Interviewer: How does a binder grip greasy patches hemmed in by charged side chains? That is the problem on this RNA polymerase sigma-70 region 4 domain-containing protein from unclassified Lachnospiraceae.

The target sequence is: MRKKKEKEVEGFVKWELELFRNECNFTPDESMFFDLRNEGDGMSFEEIAGKMGYCMTKINKLSESVTEKIIKVLPLKEAFFKKYRDKYGE

The starting nanobody is: EVQLVESGGGLVQPGGSLRLSCTTSTSISSFNVMGWYRQAPGKQRELVASIYSYGSTLYADSMKGRFTISRDNARNTVFLEMNNLTTEDTAVYYCNAMILIDPLGYIRYWGQGTQVTVSS

Structure prediction before any mutation:
Amino acid sequence: MRKKKEKEVEGFVKWELELFRNECNFTPDESMFFDLRNEGDGMSFEEIAGKMGYCMTKINKLSESVTEKIIKVLPLKEAFFKKYRDKYGE
Amino acid sequence: EVQLVESGGGLVQPGGSLRLSCTTSTSISSFNVMGWYRQAPGKQRELVASIYSYGSTLYADSMKGRFTISRDNARNTVFLEMNNLTTEDTAVYYCNAMILIDPLGYIRYWGQGTQVTVSS
């Protein structure tokens, strides 16, 4: 039986989304972009631009800023298991 | 297929030093962040240090000043230099690489780990 590899593609689960909402220090626009992108089936950038009333240049900048903030927090994910992941097990 | 291969672990006396290496099968510039984690028996895996694609580094508070993460893009290698080691640093050390994907998710790659044992 082959060893399972730890390199499969993963979408973020609910506790991880909560982690990012609380620890990434999103601006209100970034928080709205994050929610629209990650809730339900997720909206395309074009759909988000229409909903938020922004041009695509601004949406791309929001995406870049959100991505950078998530990358900064992502390596710390395990340190937040008790605050976020284990909370969902209750 | 992305592979991460750690080396440099072993047995060292307290106060000693080790350098861990992690070589990747692809360019290390393809990852948003790479880093080192460790897991001691009975404990959760914890971050040791990360290096971001834009060059910045992050260290866990307990490793500050003793450990240095660096990279060599030409050799596709990330290093962890560990100095002034104590028995509390005894753990399996894992290389890690991550790519954020769109819509929001990630790919996370782990090496098999290298044992570091600090013992007199």

Designer: It has to cover nonpolar surface without burying unpaired charges. All structures and binding effects here are computed, not measured. Numbering is sequential along each chain, with no antibody scheme.

Interviewer: What does Y52→W do in the binder's CDR2?

Designer: Y52 lies against target I71, K72 and P75 and hydrogen-bonds to the K72 backbone. The mutant ranks worse. It yields no reliable pose, so I can only suspect that tryptophan is too bulky.

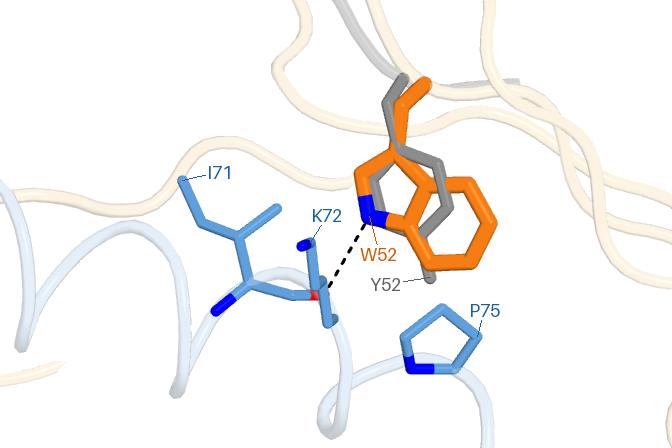
Y52→W beside target I71, K72 and P75, with the old side chain gray, the new one orange and target residues blue. These views use one predicted model apiece and draw its polar contacts as dashes; a bond that most other predictions lack is treated as absent in the text.

Interviewer: And L100→E/L104→H/Y106→N in CDR3?

Designer: L100 touches target F12, T67, I70 and I71, and L104 touches F12, F34, N38 and I70. Y106 rests on target E10 and F12 and hydrogen-bonds to E10, E16 and K77. Predicted binding is greatly reduced, with no dependable structure. Polar replacements probably suit the nonpolar surface around F12 poorly, but I cannot single one out.

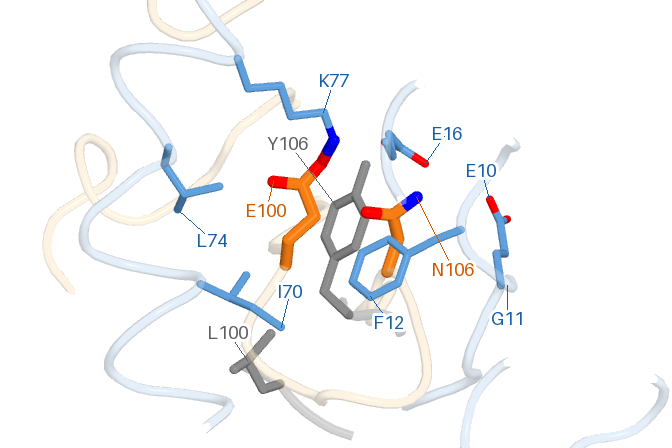
Y106→N and L100→E near target E10, F12, E16, I70 and K77.

Interviewer: What about L104→D alone?

Designer: This removes the leucine from target F12, F34, N38 and I70. Predicted binding is essentially unchanged, and the starting design remains the baseline. The aspartate forms salt bridges with target R2, K5 and R37, which may offset the lost packing.

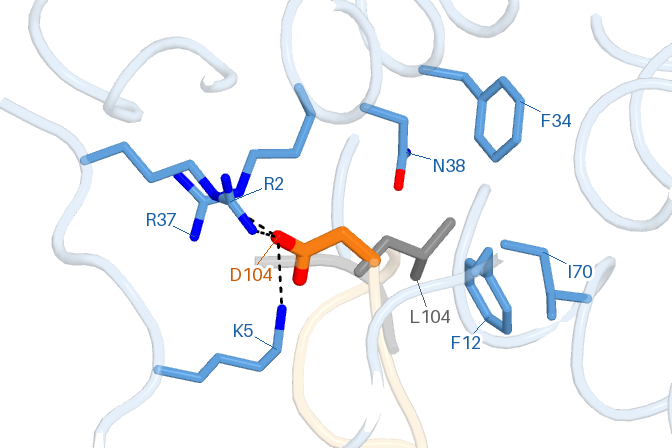
L104→D among target R2, K5, F12, F34 and R37.

Interviewer: How does L58→I/P103→V/L104→V fare?

Designer: Binder L58 touches target L76, P103 only grazes R37, and L104 has the contacts just described. This mutant is predicted to bind more tightly and becomes the baseline. V103 nestles among target F33, F34, R37, S63 and V66, and its backbone hydrogen-bonds to N38. V104 makes a backbone-to-backbone hydrogen bond with target F12, and I58 meets P75, although binder D102 trades its R37 salt bridge for a backbone hydrogen bond. Replacing proline frees a backbone NH and may let the loop settle into the pocket, but the substitutions share the credit.

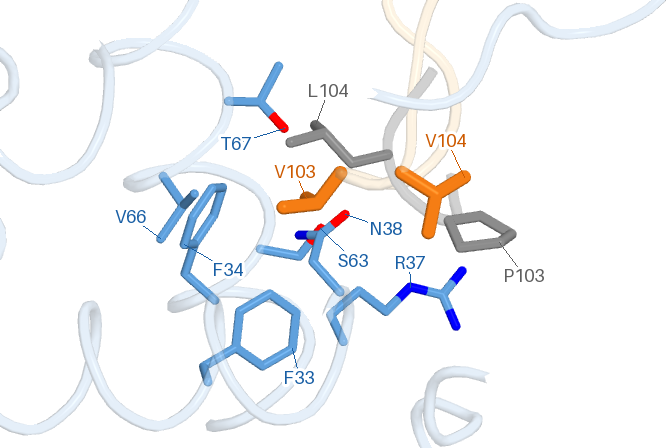
P103→V and L104→V near target F33, F34, R37, N38 and V66, with the old binder overlaid on the new pose.

Interviewer: What happens with G105→S?

Designer: G105 skims the target loop from V9 to F12. Serine is predicted to weaken binding. It adds no real contact, while binder V103 loses its packing with target F34, and Y106 with E10 and E16. The turn may need glycine's backbone freedom.

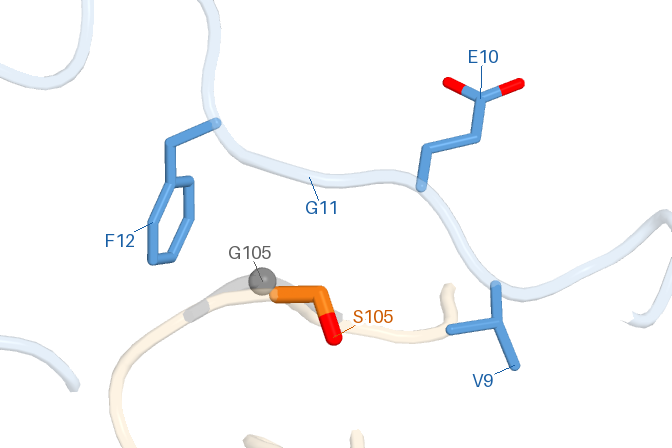
G105→S alongside target V9, E10, G11 and F12.

Interviewer: And Y106→F?

Designer: Y106 pairs backbones with target E10, lies against E10, F12 and E16, and hydrogen-bonds to E16. Phenylalanine ranks worse. There is no trustworthy pose, but only the hydroxyl is removed, suggesting that its hydrogen bonding matters at this charged edge.

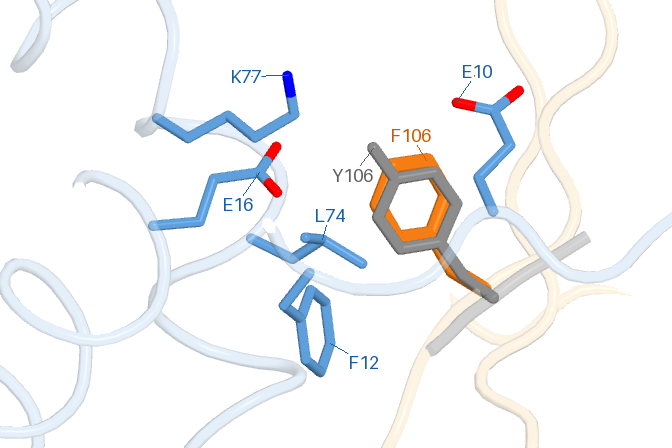
Y106→F near target E10, F12, E16, L74 and K77.

Interviewer: What comes of S50→H/I101→T/Y109→D?

Designer: The original residues contact target P75, V9 and K7, respectively. The mutant ranks about level, so the baseline stays. All three replacements make only glancing contact, while binder Y54 picks up target K72 and I58 picks up E78. Gains and losses may cancel.

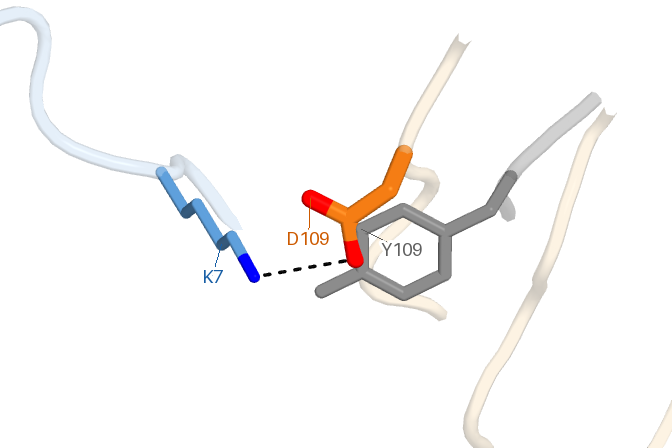
Y109→D beside target K7.

Interviewer: What does V103→I do?

Designer: V103 occupies the pocket lined by target F33, F34, R37, S63 and V66. Predicted binding is improved, and isoleucine joins the baseline. It keeps those neighbors and the backbone bond to N38, while binder M98 regains target P75 and Y106 regains a hydrogen bond to E10. The extra carbon plausibly fills the pocket more completely.

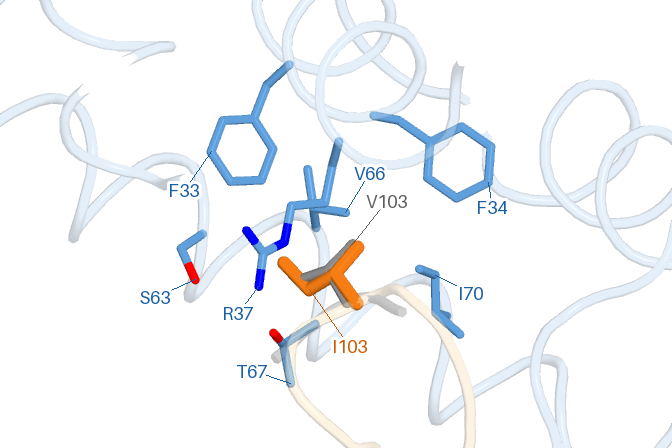
V103→I among target F33, F34, R37, S63 and V66.

Interviewer: And the same substitution in CDR1, V33→I?

Designer: Binder V33 just brushes target P75. This mutant is predicted to bind far more weakly. Isoleucine reaches target I71, L74 and P75, so the contacts do not explain the loss. Crowding is one possibility.

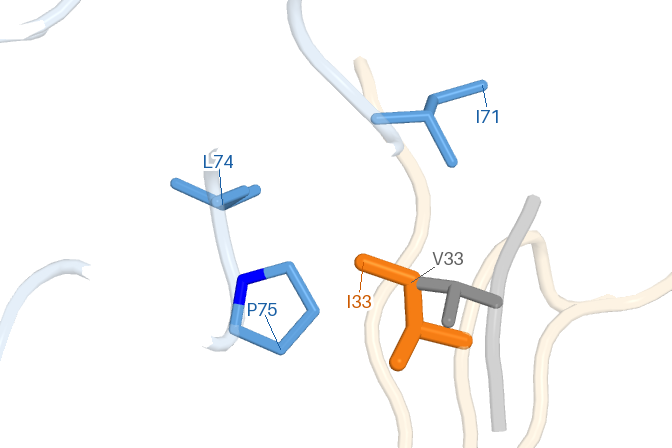
V33→I facing target I71, L74 and P75.

Interviewer: How about M98→I?

Designer: M98, early in CDR3, lies across target L74 and P75. The substitution ranks far worse. Isoleucine scarcely reaches L74, and binder Y52 and I58 both lose P75. A flexible, unbranched chain probably fits where a branched one cannot.

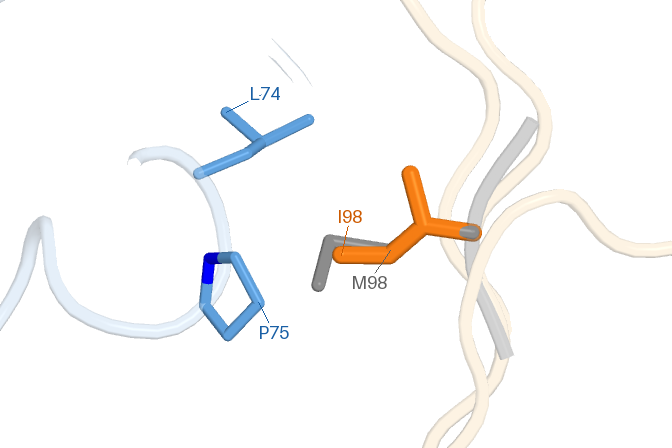
M98→I beside target L74 and P75.

Interviewer: What is the result for Y52→L/M98→F/V104→G?

Designer: Y52 contacts target I71, K72 and P75, M98 covers L74 and P75, and V104 bonds to the F12 backbone and leans on R37. Predicted binding is sharply reduced, and no convincing pose emerges. A rigid ring at 98 or a slacker loop at 104 could be responsible, but the effects cannot be separated here.

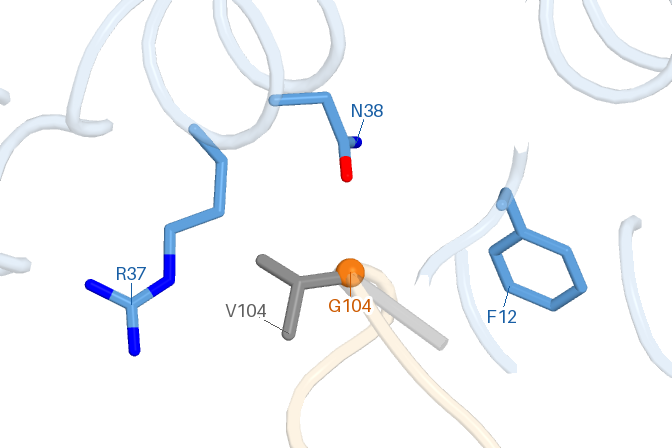
V104→G near target F12, R37 and N38.

Interviewer: And G105→A?

Designer: The glycine lightly touches target V9 through F12. Alanine ranks worse. Its contact is just as faint, although binder I103 gains target I70. Since serine also loses ground, I infer that even a small side chain disturbs this turn.

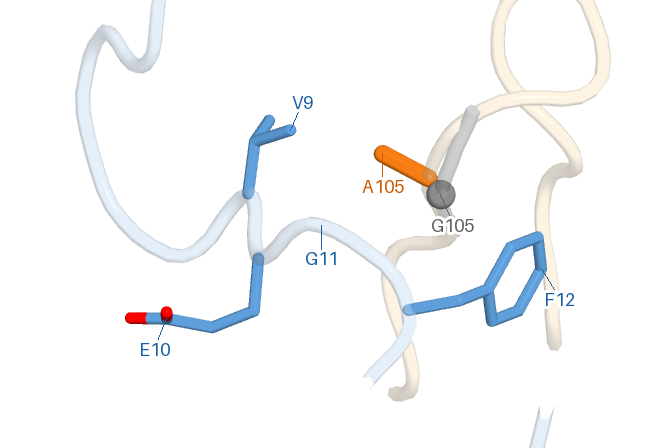
G105→A alongside target V9, E10, G11 and F12.

Interviewer: What about I107→T?

Designer: I107 rests against target K7 and V9. Threonine is predicted to weaken binding greatly. It only grazes E8 and V9, and binder Y109 loses K7 as well. A larger nonpolar side chain may be what holds this target loop alongside CDR3.

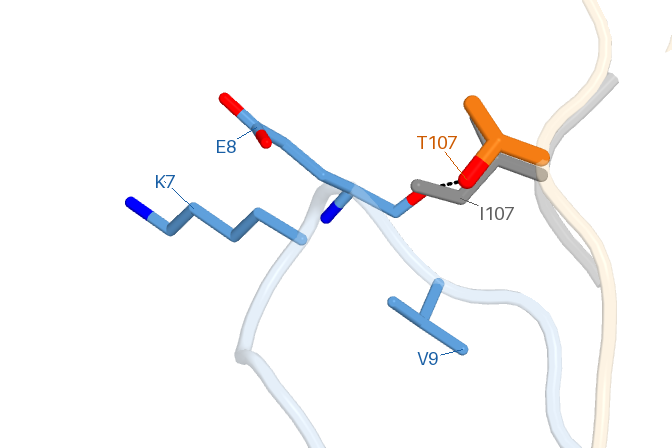
I107→T beside target K7, E8 and V9.

Interviewer: How does Y52→L do by itself?

Designer: The tyrosine covers target I71, K72 and P75 and bonds to the K72 backbone. Leucine is predicted to strengthen binding and enters the baseline. It retains I71 and K72 without the hydrogen bond. Binder Y54 now reaches target E68 and I71, and L47 reaches L76, though some contacts elsewhere lapse. A smaller residue may let its neighbors settle closer. The earlier triple mutant's loss therefore seems to involve its other substitutions.

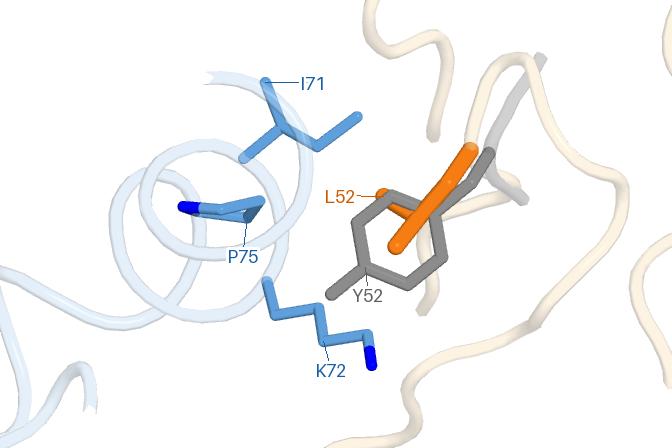
Y52→L facing target I71, K72 and P75.

Interviewer: And L52→V?

Designer: L52 touches target I71 and K72. Predicted binding is about the same, and leucine stays. Valine keeps only I71, while binder L100 regains contact with that residue, perhaps compensating.

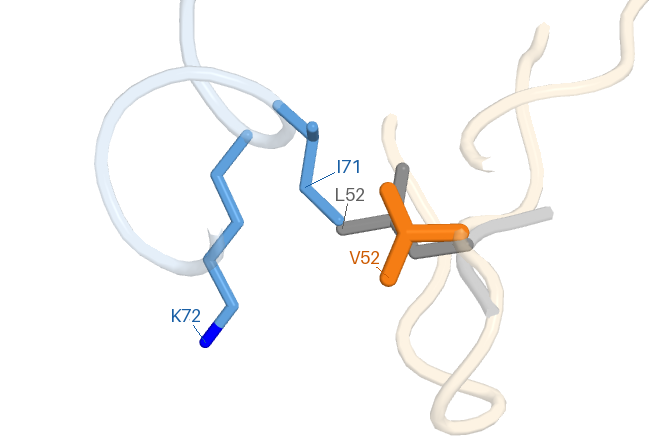
L52→V beside target I71 and K72.

Interviewer: What happens with L52→Y/V104→A/I107→T?

Designer: L52 sits on target I71 and K72, V104 engages F12 and R37, and I107 covers K7 and V9. The mutant ranks far worse. Tyrosine restores its K72 hydrogen bond, but binder Y54 loses target E68 and I71. A104 lacks the backbone bond to F12, and T107 keeps only K7. Both Y52 and T107 are disfavored in single comparisons, so alanine's share is unclear.

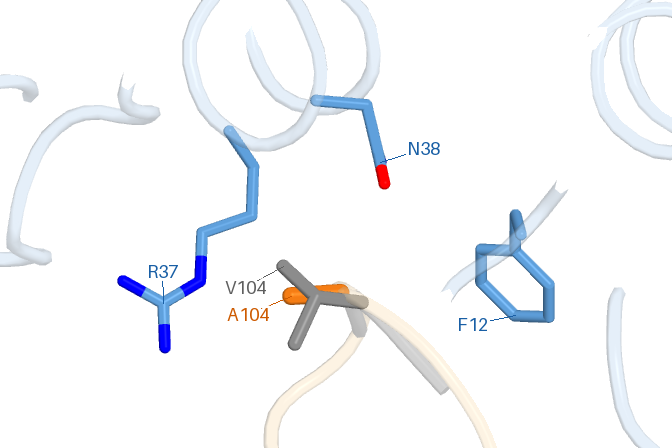
V104→A near target F12, R37 and N38.

Interviewer: What does I101→R do?

Designer: I101 lies against target V9. With arginine, the nanobody is predicted to bind more weakly. R101 hardly meets V9, binder Y106 loses its packing with target E10, and R108 loses its backbone bond to K7. A long, charged side chain probably supports this nonpolar contact less well.

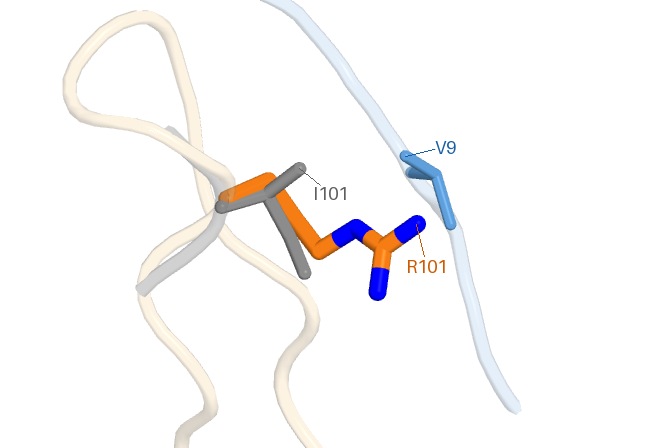
I101→R beside target V9.

Interviewer: Which design ranks best overall?

Designer: The one carrying Y52→L/L58→I/P103→I/L104→V. It ranks far better than the start, although its modelled interface is only moderately confident.

Its sequence is: EVQLVESGGGLVQPGGSLRLSCTTSTSISSFNVMGWYRQAPGKQRELVASILSYGSTIYADSMKGRFTISRDNARNTVFLEMNNLTTEDTAVYYCNAMILIDIVGYIRYWGQGTQVTVSS

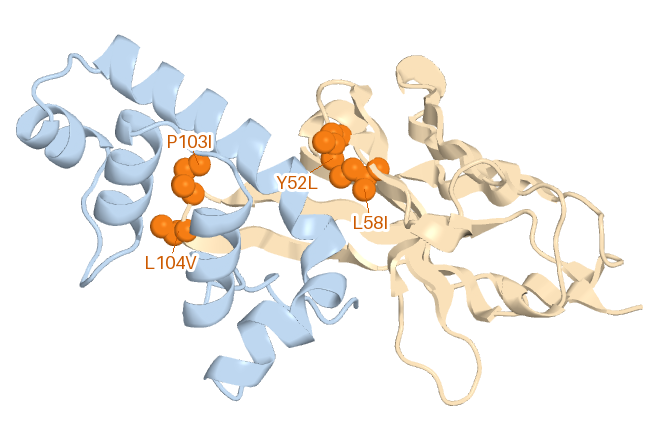
The final complex, with the target pale blue, the binder pale orange and side chains that differ from the start as orange spheres.

Interviewer: So what does this target want from a binder?

Designer: The predictions favor a largely nonpolar CDR3 secured by backbone hydrogen bonds. Isoleucine at 103 fills the pocket by target F33, F34 and V66, L100 covers F12 and I70, and flexible M98 spans L74 and P75. Along the target loop from K7 to F12, they favor isoleucines at binder positions 101 and 107, glycine at 105, and tyrosine, with its hydroxyl, at 106. Position 104 carries valine, though it tolerates aspartate in the starting design. Against target I71, a modest aliphatic residue, leucine or valine, suits position 52.

They disfavor large aromatics at binder position 52, isoleucine at 33 or 98, even small side chains at 105, arginine at 101, threonine at 107, and making the CDR3 contacts around target F12 polar all at once.